# A minibinder against a helical face of septicolysin

The binder covered a helical surface of the bacterial protein septicolysin, formed by stretches near the two ends of the target sequence. The N-terminal stretch presented aliphatic and basic side chains. The C-terminal stretch presented aromatic rings, a methionine and an alanine among charged and polar residues.

Target sequence: MKLAEALIERKELQSRLSRLNQRLQANALVQEGDVPSEDPKVLIKDVETTIDELTTLVDRINKTNGVVIVDGKTLSEMITKRDFMVKRISIMREFLQKASNKIERYSRNEIMITATVDVKPYQKIVDKLSYEARMLDAKIQYTNWNTELI

Starting binder: GVSKEEAKELLELYEKAKAINPDKESPRPLKVEYKGKPAKVYVYDGYLVFIFPDGKIEEAKKEDLLEIANQ

All structures and outcomes were computed rather than measured, with changes in binding reflecting how a structure prediction model rated each candidate's interface.

In the starting design, a binder loop from Asp23 to Pro29 reached both stretches, while binder strands 2, 3 and 4 lay against the C-terminal one. Each candidate was made from the running best and compared with it.

## The loop and the neighboring strands

The first candidate changed binder Glu25 to Leu and Tyr47 to Gln. Glu25, in the loop, had formed a salt bridge with target Arg10, and Tyr47, on strand 3, had rested against target Arg134. Predicted affinity decreased, and the starting design was retained. The candidate could not be placed reliably on the target. Losing a charge pair at one arginine and an aromatic face at the other may have hurt, but the effects were not separated.

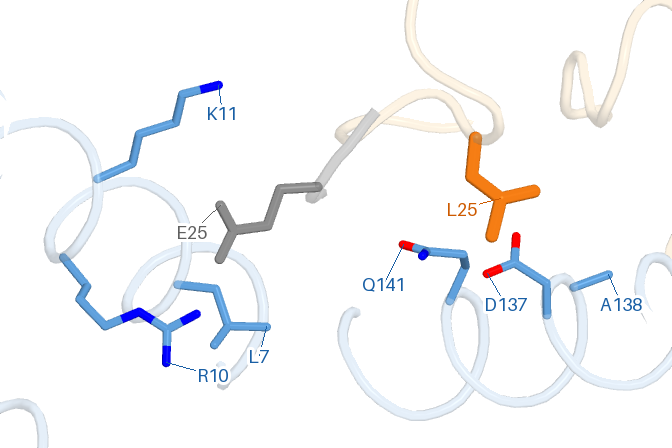
Glu25 to Leu is overlaid on the earlier design's pose, with the old side chain in gray, the new one in orange and target residues, including Leu7, Arg10 and Lys11, in blue. Throughout, dashed lines are the polar contacts of just the one model drawn; a bond that most other predictions lack is treated as absent in the text.

Binder Arg28 to Val replaced a loop residue that had lain against target Trp145. This candidate ranked better and became the running best. Val28 only grazed target Ile8, while binder Asp23 and Ser26 stopped packing against target Lys11 and Ile8, respectively. These contacts did not explain the gain.

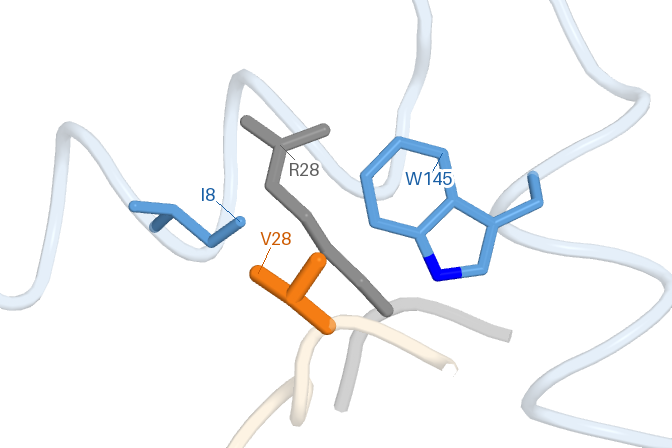
Arg28 to Val is shown with target Ile8 and Trp145.

Binder Ser26, which now touched target Leu7, was changed to Trp. The edit was computed to be unfavorable and was dropped. No dependable pose emerged, though a bulky indole may have been hard to fit where the loop approached the target closely.

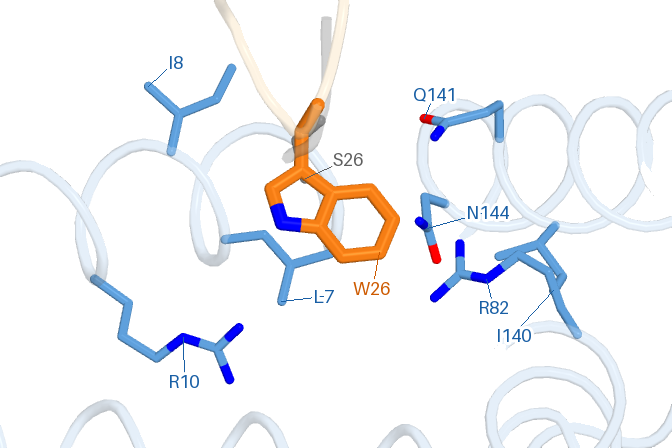
Ser26 to Trp appears among target residues including Leu7, Ile8, Arg10 and Gln141.

The next candidate combined binder Val28 to Lys with Lys40 to His. Val28 had only brushed target Ile8, and Lys40, on strand 2, had no consistent partner in the running best. Predicted affinity increased, and both edits were carried forward. Lys28 lay against target Trp145 and His40 against target Tyr142. The binder also recovered the salt bridge from Glu25 to target Arg10, and hydrogen bonds from the Pro27 backbone to target Trp145 and from Tyr44 to the backbone of target Ala138. A lysine's methylene chain and a histidine's ring can each cover an aromatic face, which plausibly helped, although neither edit could be credited alone.

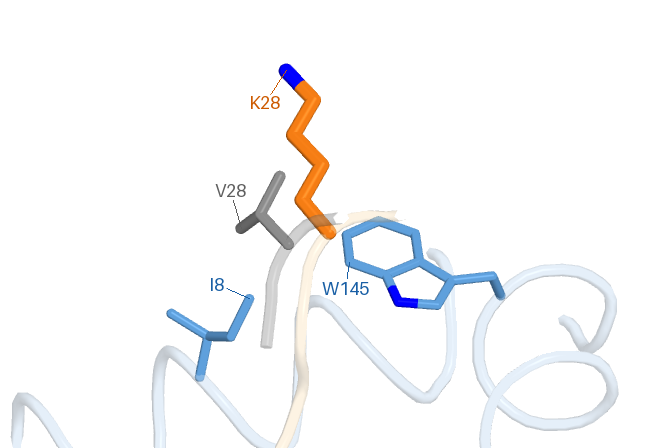
Val28 to Lys is drawn beside target Ile8 and Trp145.

## The sheet over target Met135, Ala138 and Tyr142

On strand 4, binder Ile57 to Tyr altered a residue that touched target Met135 and Lys139. The candidate ranked worse, so Ile57 stayed. The tyrosine reached the same partners and added none, suggesting that a branched aliphatic chain fitted them more comfortably than a larger, flat ring.

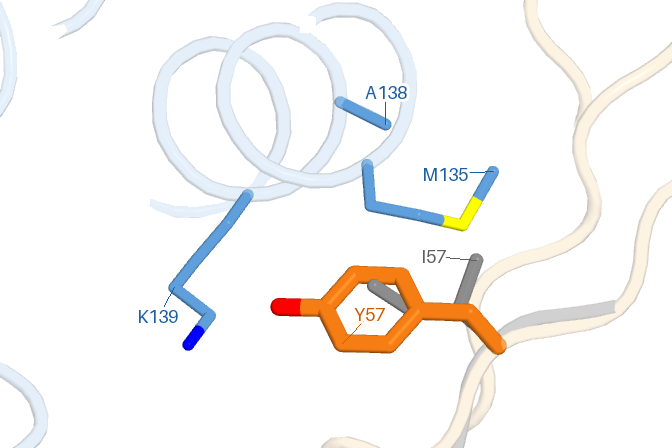
Ile57 to Tyr is shown with target Met135, Ala138 and Lys139.

Binder Ile51 to Phe changed the strand 3 residue resting on target Tyr142. Predicted affinity decreased, and the edit was not kept. Phe51 touched more of the target, reaching Ala138 and Lys139 as well as Tyr142. The ring may have crowded the space between sheet and helix, so that wider contact brought no benefit.

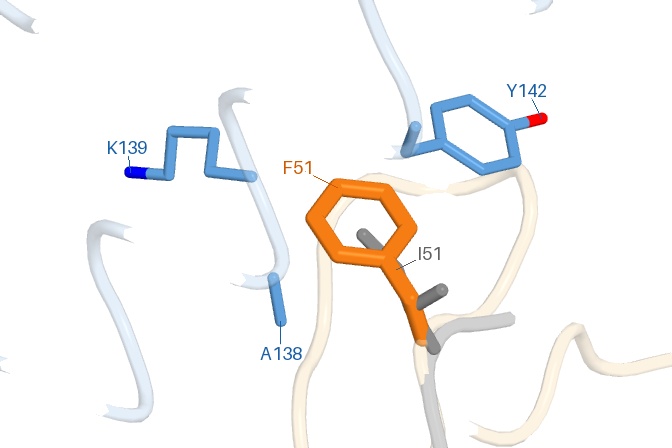
Ile51 to Phe appears with target Ala138, Lys139 and Tyr142.

On strand 2, binder Tyr42 to Ala was paired with Tyr44 to Phe. Tyr42 had contacted target Gln141. Tyr44 had lain against target Arg134 and Asp137, hydrogen bonding to that aspartate and to the backbone of target Ala138. The pair was computed to be unfavorable and was discarded.

The binder shifted, leaving Ala42 barely in reach of target Gln141, while Phe44 added contacts with target Arg82, Val86 and Ala133. Binder Asp45 gained a salt bridge to target Arg93, but binder Pro27 and Lys28 lost their interactions with target Trp145, and binder His40 left target Tyr142. The Tyr44 hydroxyl may have helped hold the sheet in register, although removing the ring at position 42 could also have contributed.

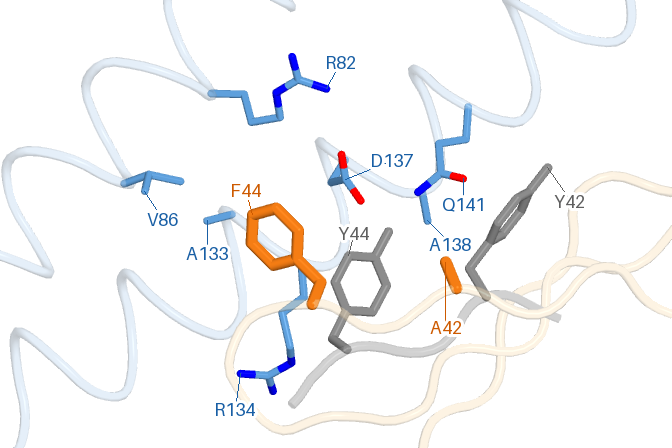
Tyr44 to Phe and Tyr42 to Ala are shown with target residues including Arg82, Val86, Arg134, Asp137 and Gln141.

Binder Val49 to Tyr came with Pro53 to Asp. Val49, on strand 3, had sat against target Arg134 and Met135, while Pro53, in the loop after that strand, had skimmed target Tyr142. This candidate ranked far worse, and neither edit was kept. Tyr49 additionally reached target Ala138 and Asp53 remained peripheral, but binder Tyr44 lost its hydrogen bonds to the target. The larger residue at 49 may have displaced this neighbor, though a cost from the new aspartate could not be excluded.

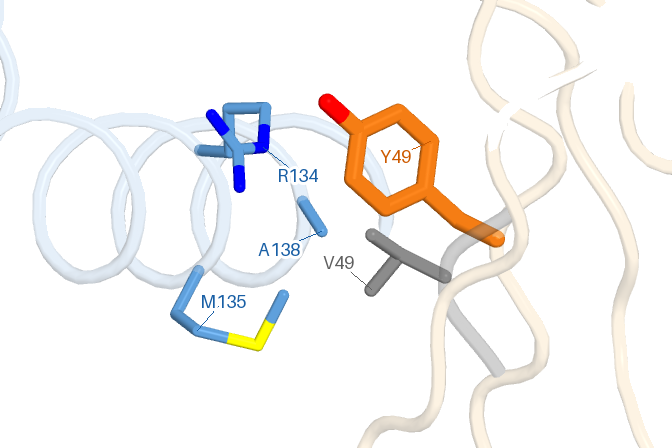
Val49 to Tyr is drawn with target Arg134, Met135 and Ala138.

## The loops and sheet around target Gln141 and Tyr142

Another candidate joined binder Glu25 to Met with Ile51 to Val. Glu25 had made a salt bridge to target Arg10 and a backbone hydrogen bond to target Gln141, and Ile51 had touched target Tyr142. Predicted affinity was essentially unchanged, and the running best stood. Met25 leaned on target Lys11, and Val51 met target Ala138 and Tyr142. Binder Val49 also reached target Ala138, and binder Tyr42 hydrogen bonded to the backbone of target Tyr142. Closer seating of the sheet may have offset the lost salt bridge.

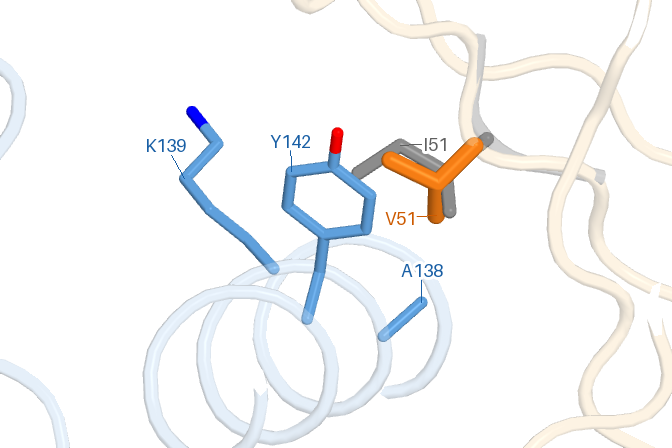
Ile51 to Val is shown with target Ala138, Lys139 and Tyr142.

Binder Lys28 to Arg and Tyr42 to Phe replaced residues that touched target Trp145 and Gln141, respectively. The candidate ranked about the same and was not adopted. Arg28 stayed on the tryptophan, Phe42 spread over target Ala138, Gln141 and Tyr142, and binder Val49 and Ile51 reached target Ala138. These conservative edits could each have been neutral, or their effects could have canceled.

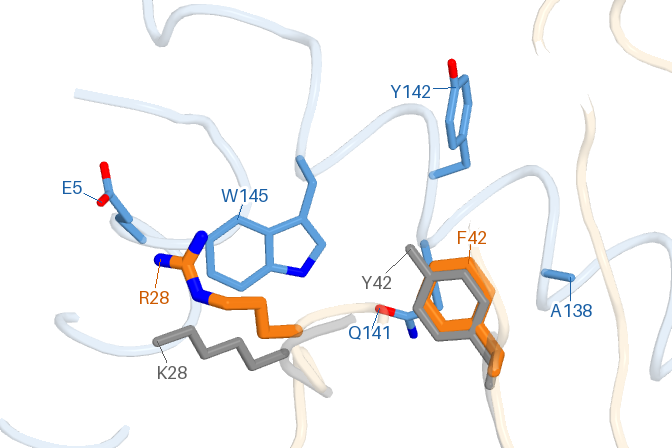
Tyr42 to Phe and Lys28 to Arg appear with target residues including Ala138, Gln141, Tyr142 and Trp145.

Binder Ile51 to Val was then combined with Pro53 to Ser. Ile51 had packed against target Tyr142, which Pro53 only grazed. The combination was computed to be favorable and became the running best. Val51 touched target Ala138 and Tyr142, while Ser53 stayed at the margin. As in the earlier Val51 candidate, binder Val49 reached target Ala138 and binder Tyr42 bonded to the backbone of target Tyr142. The smaller valine may have let the sheet settle, and serine may have relaxed the adjoining loop, but neither edit was tested alone.

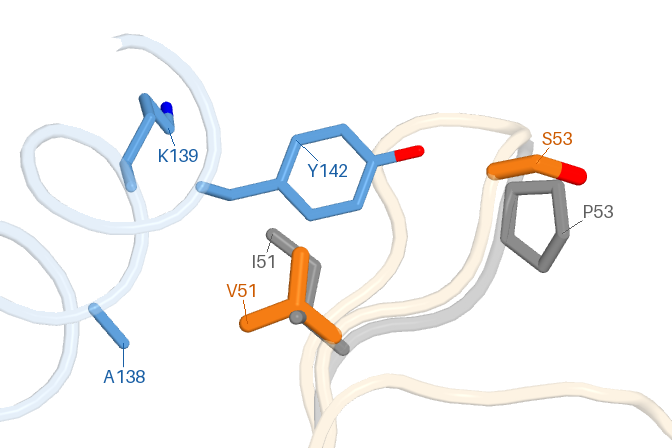
Ile51 to Val and Pro53 to Ser are drawn with target Ala138, Lys139 and Tyr142.

## The charged edges

On strand 4, binder Glu59 to Asn changed a residue that had lain against target Tyr131 and Met135 and formed a salt bridge with target Arg134. Predicted affinity decreased sharply, so Glu59 was retained. Asn59 touched only target Tyr131. Binder Val49 also lost target Met135, and the binder's Glu25 backbone lost its bond to target Gln141. Glutamate probably supplied both the charge to pair with the arginine and the length to reach the methionine.

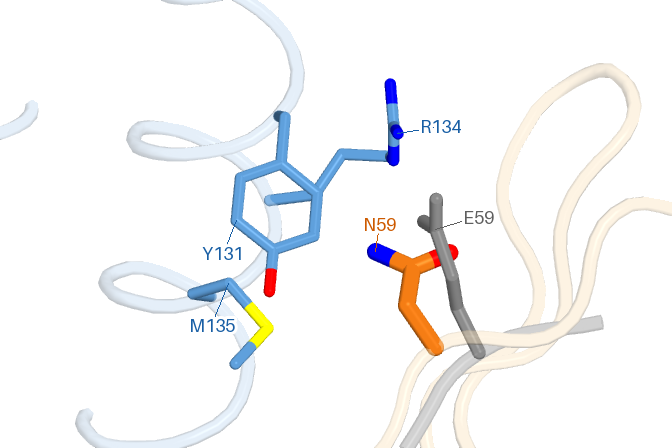
Glu59 to Asn is shown with target Tyr131, Arg134 and Met135.

Binder Glu25 to Val accompanied His40 to Arg. Glu25 had paired with target Arg10 and bonded through its backbone to target Gln141, while His40 had rested on target Tyr142. The candidate ranked worse and was set aside. Val25 touched target Leu7, Ile8 and Lys11, and Arg40 kept target Tyr142 while adding a hydrogen bond to target Asn146. These contacts apparently did not make up for losing the salt bridge, the histidine ring or both.

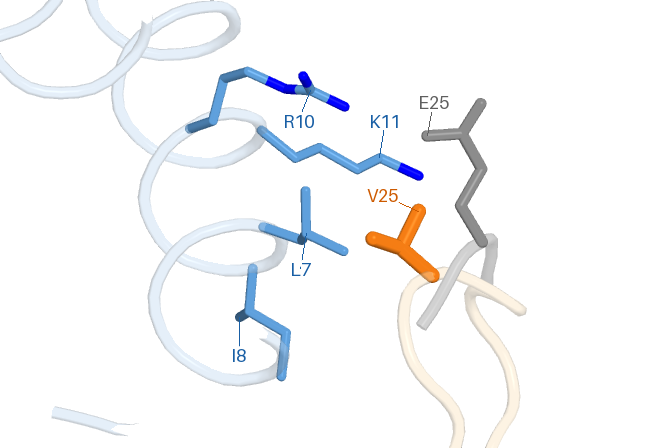
Glu25 to Val appears with target Leu7, Ile8, Arg10 and Lys11.

## The aromatic and aliphatic face of the sheet

Binder Tyr42 to Asn replaced a side chain that had packed against target Gln141 and Tyr142 and hydrogen bonded to the latter's backbone. Predicted affinity held about level, and Tyr42 remained in the running best. Asn42 made only glancing contact with target Ala138 and Gln141, suggesting that the tyrosine's interactions had brought little net benefit.

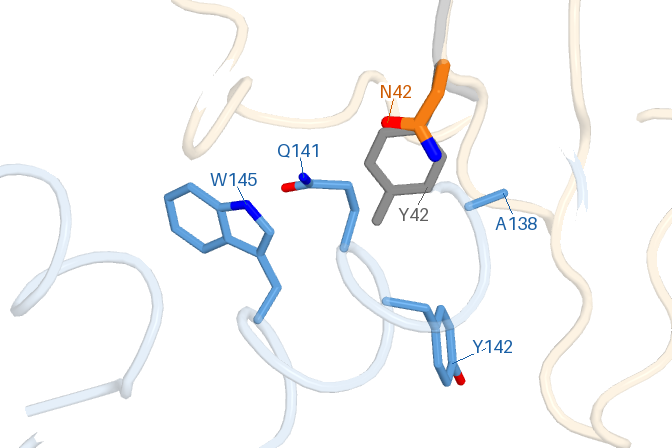
Tyr42 to Asn is drawn with target Ala138, Gln141, Tyr142 and Trp145.

On strand 3, binder Val49 to Phe was paired with Val51 to Gln. Val49 had covered target Met135 and Ala138, and Val51 had covered target Ala138 and Tyr142. The pair was computed to be strongly unfavorable, and both valines stayed. The binder's placement was too uncertain to assign contacts. Extra bulk at 49 and a polar amide over a largely nonpolar patch were both plausible causes.

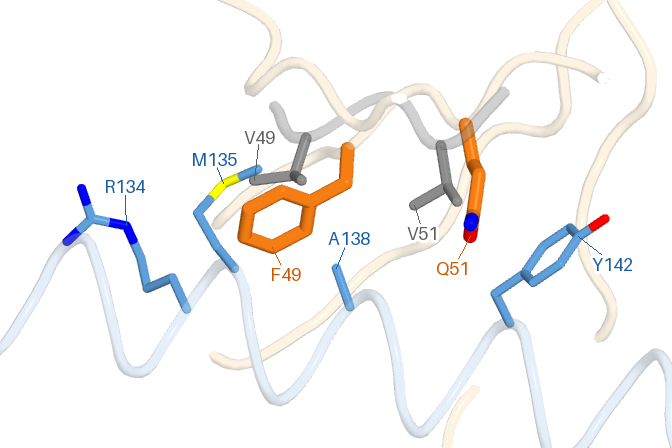
Val49 to Phe and Val51 to Gln are shown with target Arg134, Met135, Ala138 and Tyr142.

Binder Tyr47 to Leu came with Ile57 to Arg. Tyr47 had lain along target Arg134, and Ile57 against target Met135 and Lys139. The candidate ranked far worse and was dropped. It gave no trustworthy pose, but leucine lacks an aromatic face to set against an arginine, and Arg57 may have brought a repelling charge near target Lys139.

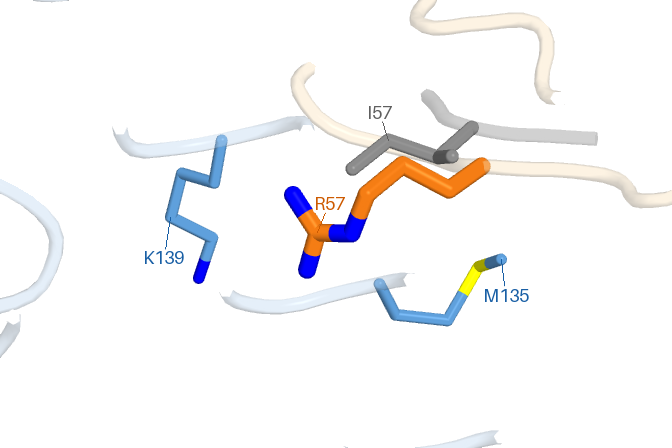
Ile57 to Arg appears beside target Met135 and Lys139.

Binder Tyr42 to Phe, now made alone, altered the residue that touched target Gln141 and Tyr142 and bonded to the latter's backbone. Predicted affinity increased, and the edit was kept. Phe42 preserved the packing without that hydrogen bond, and the bond from the binder's Glu25 backbone to target Gln141 also disappeared. The cost of drawing the tyrosine's hydroxyl out of water may have offset the value of its ring, which would also fit the neutral result with asparagine. The earlier Phe42 candidate, which showed no gain, had differed at binder positions 28, 51 and 53, so the benefit may have depended on context.

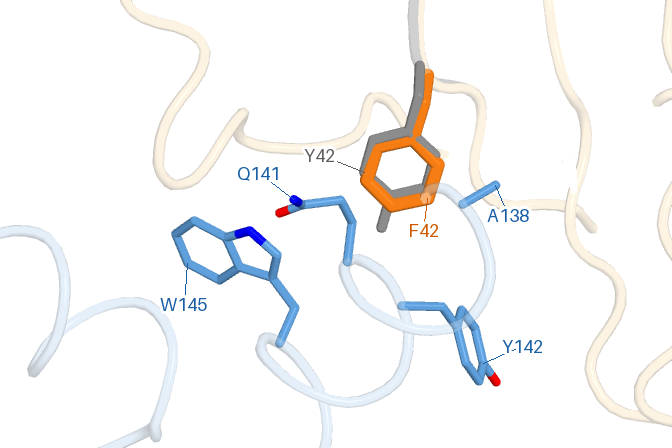
Tyr42 to Phe is shown with target Ala138, Gln141, Tyr142 and Trp145.

## The whole interface

That candidate was the best overall, ranking far better than the start, with a confidently predicted interface. Its net edits were Arg28 to Lys, Lys40 to His, Tyr42 to Phe, Ile51 to Val and Pro53 to Ser.

Final binder: GVSKEEAKELLELYEKAKAINPDKESPKPLKVEYKGKPAHVFVYDGYLVFVFSDGKIEEAKKEDLLEIANQ

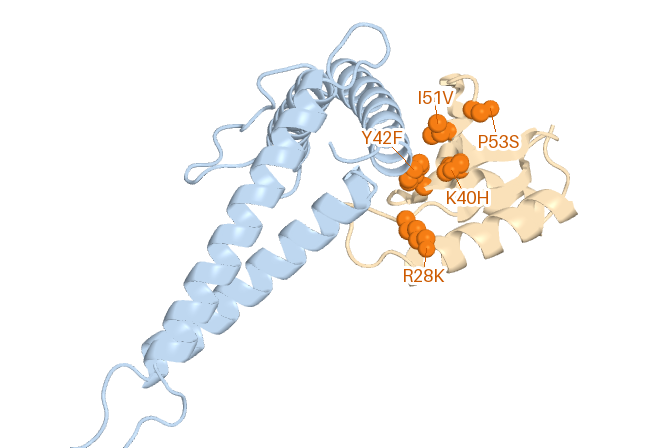
The final complex is shown with the target in pale blue, the binder in pale orange and side chains that differ from the start as orange spheres.

The predictions favored compact aliphatic side chains at the center, with binder Val49, Val51 and Ile57 covering the patch around target Met135 and Ala138. Binder rings bordered this core: His40 and Phe42 lay against target Tyr142, Tyr47 against target Arg134, and Tyr44 hydrogen bonded to target Asp137. At the edges, the favored design set acids against the target's basic residues, most clearly binder Glu59 at target Arg134 and, less certainly, binder Glu25 at target Arg10. Its loop kept a small residue at 26 and met target Trp145 with Pro27, Lys28 and Pro29.

The predictions disfavored bulky aromatics at binder positions 26, 51 and 57, and a shorter, neutral residue at 59. On the weaker evidence of paired edits, they also argued against rings at 49, a polar side chain at 51, a positive charge at 57, and giving up the tyrosines at 44 and 47.